# Editing a nanobody against a Kribbella polyketide cyclase

Target, a polyketide cyclase from Kribbella: MTAHQTFTVRHVLEVPPAQVFWAFADPAAKAAWSLGPADWKPHYELDLRVGGHEIFSGGPPGGEVHTIEARYLDVVADERIIYAYDVRVDDTRAVAALATIQFTPTPPGTTITWTEQAAFLHDGDHSLFQRHLRNVVRSLARYLAPA

Starting nanobody, numbered sequentially: QVQLQESGGGLVQAGGSLRLSCAASGNISGIEYMGWYRQAPGKERELVASIFSDGDTNYADSVKGRFTISRDNAKNTVYLQMNSLKPEDTAVYYCAALTDKDIDGPRAFVRTLPYWGQGTQVTVSS

Every structure and effect described here comes from computational prediction rather than measurement.

## Round 1

Binder Tyr33 changes to Lys and Asn58 to Tyr. Both hydrogen-bond to target Asp125, with Tyr33 also packing against Leu128 and Asn58 against Ser127. The variant is a far poorer predicted binder. It has no reliable pose, perhaps because two partners of Asp125 change at once.

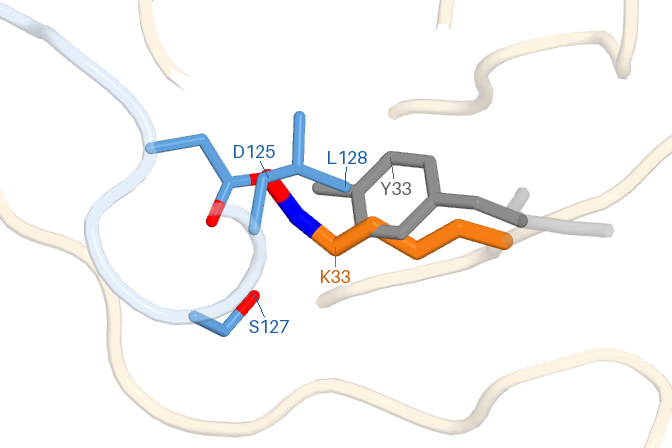
Tyr33 to Lys near Asp125, Ser127 and Leu128, with the old side chain gray, the new orange and target residues blue. The close-ups each come from a single predicted structure, whose polar contacts are dashed; the discussion ignores those that don't recur across predictions.

## Round 2

In CDR3, Pro106 changes to Gly and Val110 to Thr. The proline rests on target Trp40 and Phe56; the valine has no consistent contact. The pair is predicted to improve binding and becomes the template. Gly106 makes a backbone hydrogen bond to target His66, Thr110 grazes Val89, and binder Asp104 gains a hydrogen bond to target Asn135. Added flexibility may let the loop resettle, though neither edit is tested alone.

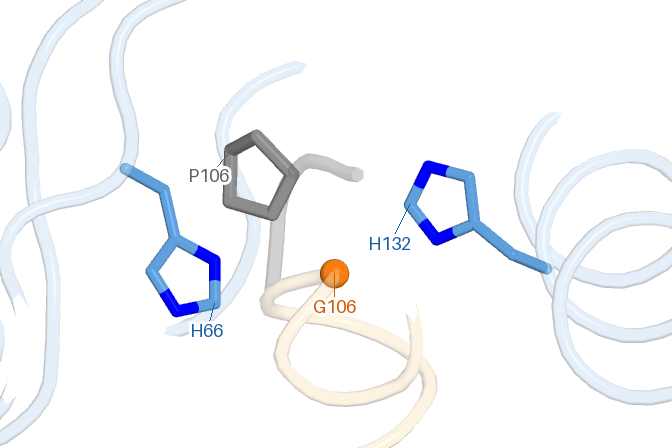
Pro106 to Gly with target His66 and His132, the old binder overlaid on the new pose.

## Round 3

CDR3 Asp102, which only brushes target Trp40, changes to Gly. This is predicted to impair binding greatly. The pose shifts, and binder Lys101 loses its salt bridge to target Asp39. Despite its faint contact, the aspartate may help shape the loop.

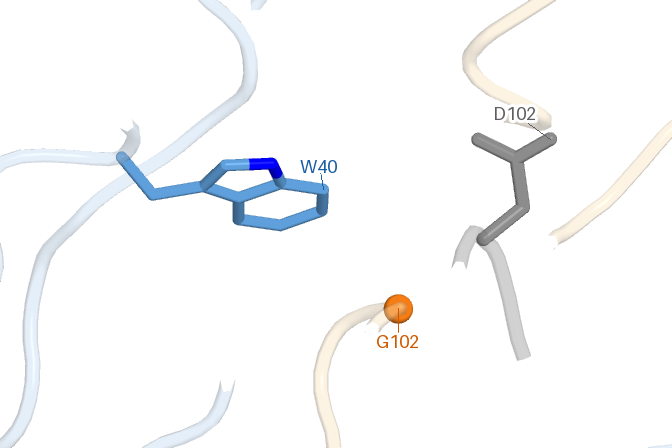
Asp102 to Gly beside target Trp40.

## Round 4

Binder Glu32 changes to Asp, Asp56 to Glu and Asp104 to Asn. The first two form salt bridges with target Arg131, Asp56 also with Arg134, while Asp104 hydrogen-bonds to His132 and Asn135. The result is a better predicted binder, and all three edits enter the template. The salt bridges persist, and Asn104 loses the His132 bond but both packs and hydrogen-bonds with Asn135. These conservative swaps may refine the fit, but their contributions cannot be separated.

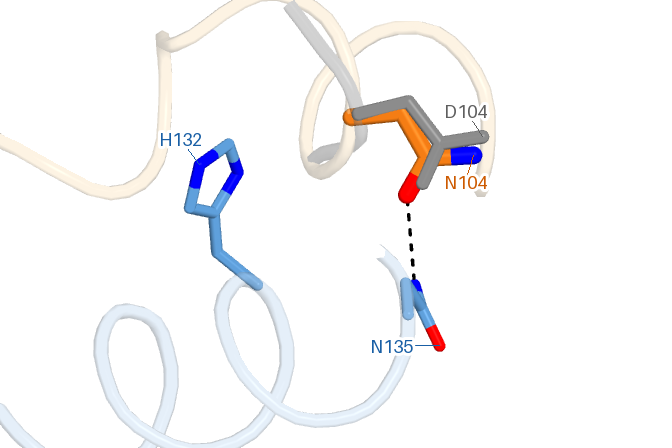
Asp104 to Asn with target His132 and Asn135.

## Round 5

Binder Tyr33, the partner of target Asp125 and Leu128, changes to Glu. Gly106, whose backbone bonds to target His66, changes to Ala. Together they are predicted to impair binding severely, and no dependable pose emerges. Glutamate beside Asp125 could bring repulsion, and alanine could restrict the loop.

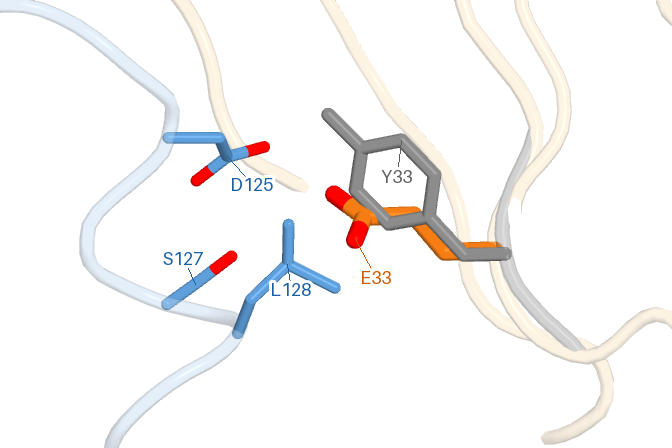
Tyr33 to Glu, overlaid on the earlier pose, with target Asp125, Ser127 and Leu128.

## Round 6

CDR3 Asp102, lightly touching target Trp40, and Asn104, bonded to target Asn135, each change to Phe. This makes a much poorer predicted binder. In a different pose, Phe102 lies against target Trp40 and His132, and Phe104 against Ile68. The rings find greasy surfaces, apparently at the expense of the template's arrangement.

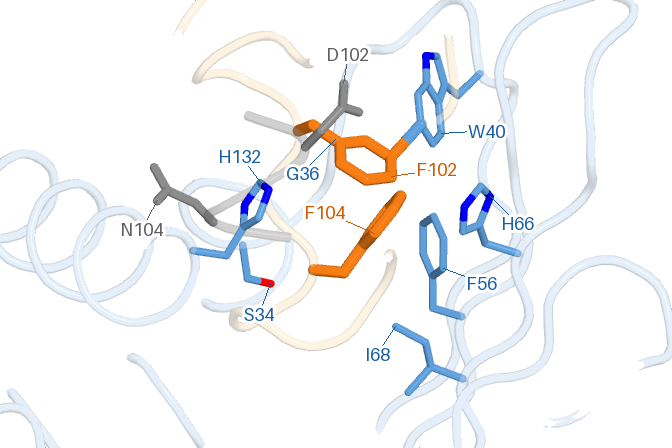
Asn104 to Phe and Asp102 to Phe with target Trp40, Ile68 and His132, the old binder overlaid on the new pose.

## Round 7

Binder Tyr33 changes to Val, Ile103 to Tyr and Gly105 to Tyr. Tyr33 holds target Asp125, Ile103 packs on Leu128, Arg131 and His132, and Gly105 skims Pro37, Trp40 and His66. The trio is predicted to impair binding sharply. The pose moves: Val33 loses target Asp125, Tyr103 leaves Leu128, and Tyr105 reaches Ser34, Glu54 and Tyr83. New contacts evidently need not repay lost ones.

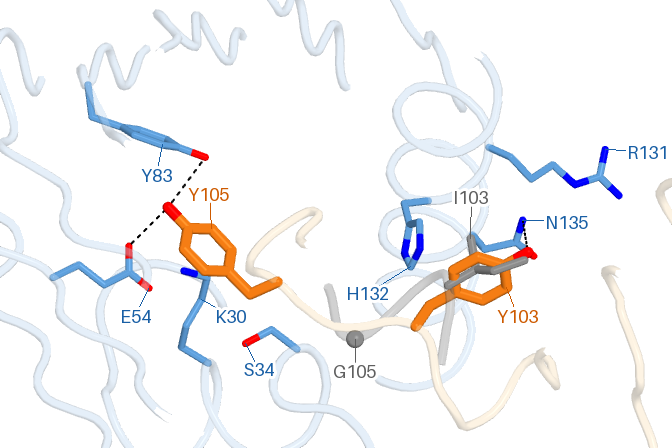
Gly105 to Tyr and Ile103 to Tyr with target Ser34, Glu54, Tyr83 and Asn135, the old binder overlaid on the new pose.

## Round 8

CDR3 Leu113, in marginal contact with target Leu128, changes to Pro. A better predicted binder results and takes over as the template. Pro113 makes no lasting target contact, so contacts do not explain the gain; proline may stiffen the loop's base.

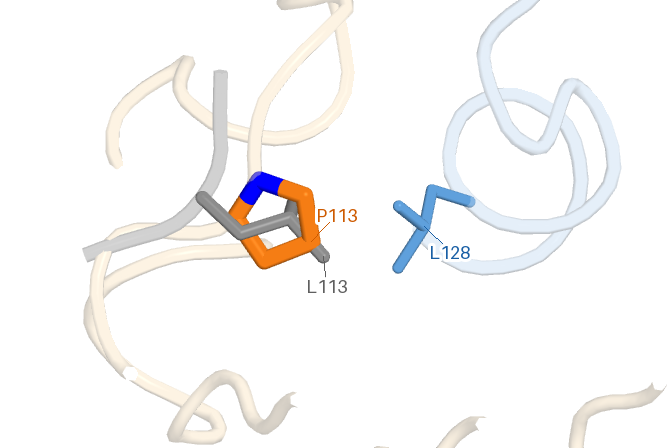
Leu113 to Pro near target Leu128.

## Round 9

CDR2 Ser53, which grazes target Arg131, changes to Phe. The edit is predicted to impair binding. The ring also only grazes Arg131, while binder Arg107 and Arg111 lose salt bridges to target Glu64 and Asp123. The local contacts do not explain these distant losses.

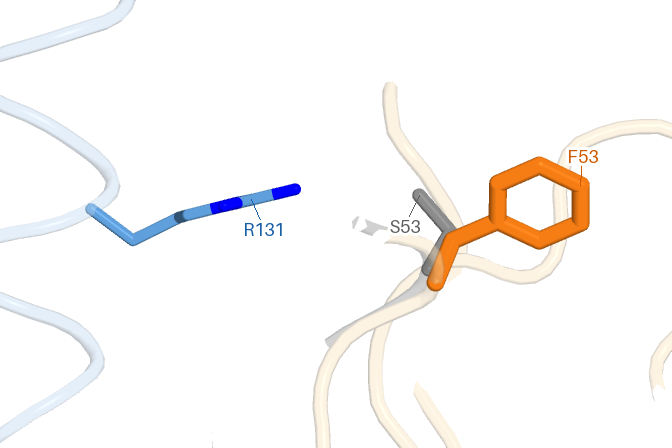
Ser53 to Phe beside target Arg131.

## Round 10

CDR2 Ser50, hydrogen-bonded to target Asp125, changes to Val. With this single edit, the nanobody is a far poorer predicted binder. Valine cannot supply that bond, the pose shifts, and binder Ile103 comes off target Leu128. A small polar side chain probably helps position the nanobody here.

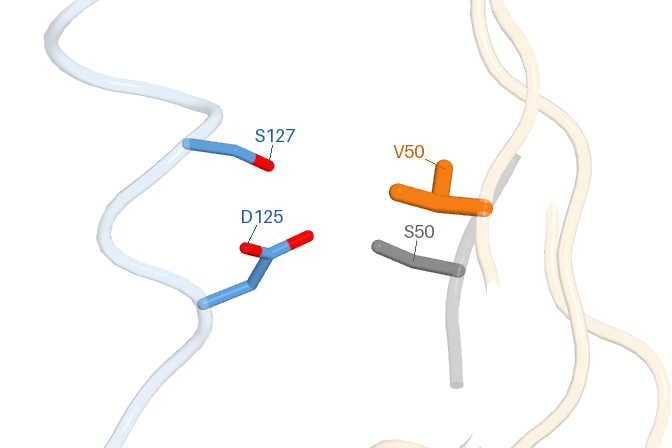
Ser50 to Val with target Asp125 and Ser127.

## Round 11

Binder Ser50 changes to Asn, Leu98 to Met and Lys101 to Thr. Ser50 bonds to target Asp125, Leu98 packs on Leu128, and Lys101 lies along Pro37 and Trp40 while pairing with Asp39. The combination is predicted to impair binding heavily. In a shifted pose, Asn50 and Met98 keep their partners, but Thr101 has none. Losing lysine's reach and charge is a plausible cause, as is extra bulk at position 50.

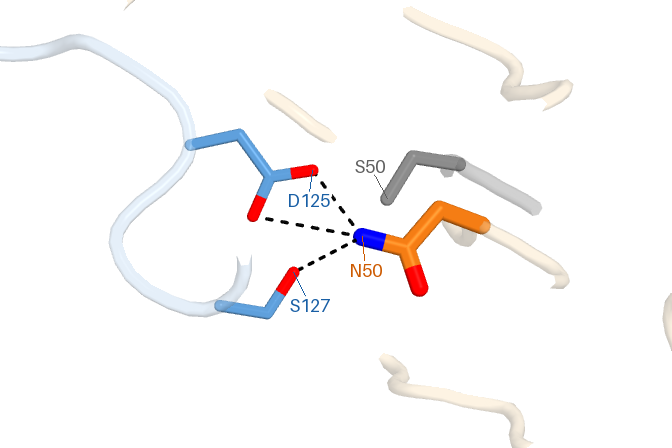
Ser50 to Asn with target Asp125 and Ser127.

## Round 12

Binder Tyr33 changes to His, Lys101 to Trp and Ile103 to Tyr. Their respective target partners include Asp125, Asp39 and Leu128. This variant is a much poorer predicted binder, with no trustworthy pose. Three well-connected residues change together, so none can be singled out.

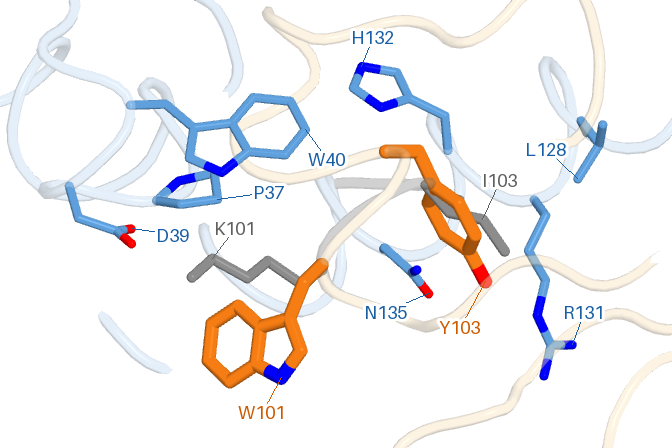
Lys101 to Trp and Ile103 to Tyr, overlaid on the earlier pose, with target Asp39, Trp40, Leu128 and His132.

## Round 13

Binder Asn58, bonded to target Asp125, changes to Asp, and Asn104, bonded to target Asn135, changes to Thr. The edits are predicted to impair binding markedly. Thr104 packs on Asn135 and bonds through its backbone to target His132. Asp58 replaces a hydrogen bond with a negative charge beside Asp125, making repulsion a likely contributor.

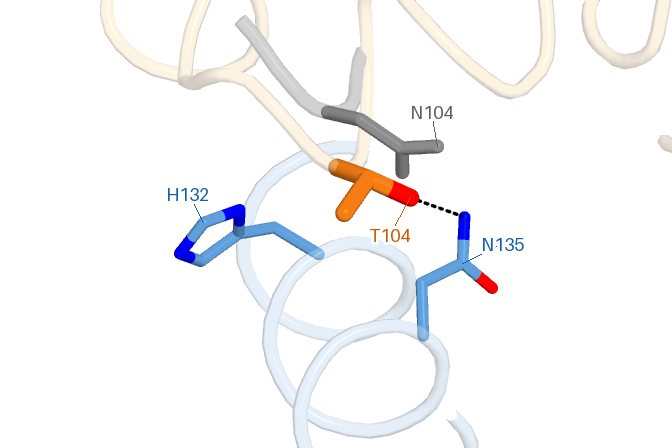
Asn104 to Thr with target His132 and Asn135.

## Round 14

Binder Tyr33, on target Asp125 and Leu128, changes to Phe, and Thr110, now packed on target Val89, changes to Met. The outcome is a far poorer predicted binder. The pose shifts, Phe33 keeps the packing without the hydrogen bond, and Met110 leaves Val89. The tyrosine hydroxyl may matter, although methionine could share the blame.

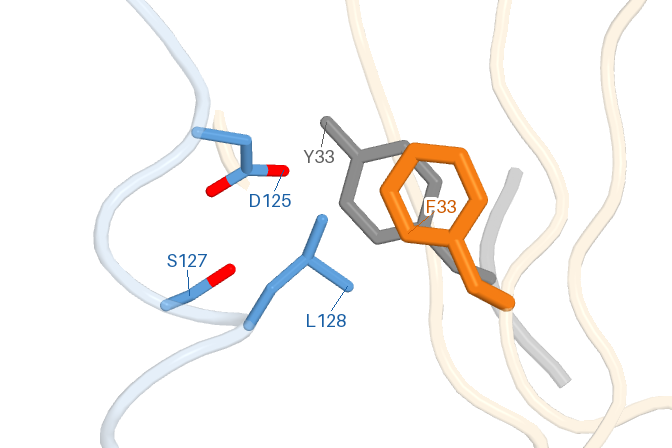
Tyr33 to Phe with target Asp125, Ser127 and Leu128.

## Round 15

CDR3 Gly105, just touching target Pro37 and Trp40, changes to Asp. This is predicted to impair binding. Asp105 packs on both residues, while binder Lys101 loses both and Arg107 loses Trp40. A side chain here seems to displace more useful neighbors.

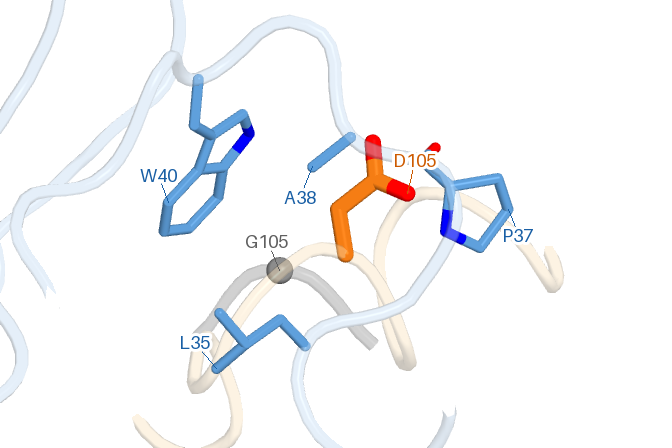
Gly105 to Asp with target Pro37 and Trp40.

## What this target wants

The best design is the template from round 8, a far better predicted binder than the start. It carries Asp32, Glu56, Asn104, Gly106, Thr110 and Pro113.

Its sequence: QVQLQESGGGLVQAGGSLRLSCAASGNISGIDYMGWYRQAPGKERELVASIFSDGETNYADSVKGRFTISRDNAKNTVYLQMNSLKPEDTAVYYCAALTDKDINGGRAFTRTPPYWGQGTQVTVSS

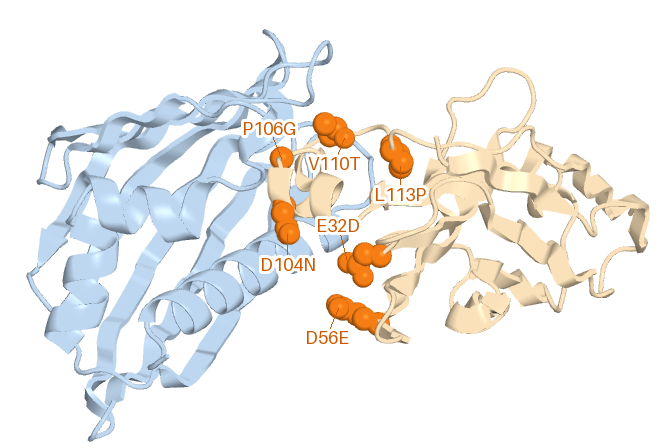
The final complex, target pale blue and binder pale orange, with side chains that differ from the start as orange spheres.

The predictions favor neutral hydrogen-bond donors around target Asp125, supplied by binder Tyr33, Ser50 and Asn58. Every variant altering one of them fares far worse, though only position 50 is tested alone. Acidic binder residues at 32, 54 and 56 suit target Arg131, with Glu56 also reaching Arg134. Hydrophobic binder Phe52, Leu98 and Ile103 cover target Leu128, and Phe109 sits against target Val87, Val95 and Phe129.

Elsewhere in CDR3, the models favor long basic side chains at 101, 107 and 111, facing target Asp39, Glu64 and Asp123. They also favor Asp102, Asn104, glycines at 105 and 106, Thr110 and Pro113, some probably for loop shape. They argue against negative charge beside target Asp125, new aromatic bulk at binder positions 53 and 101 to 105, and added contacts that displace existing ones.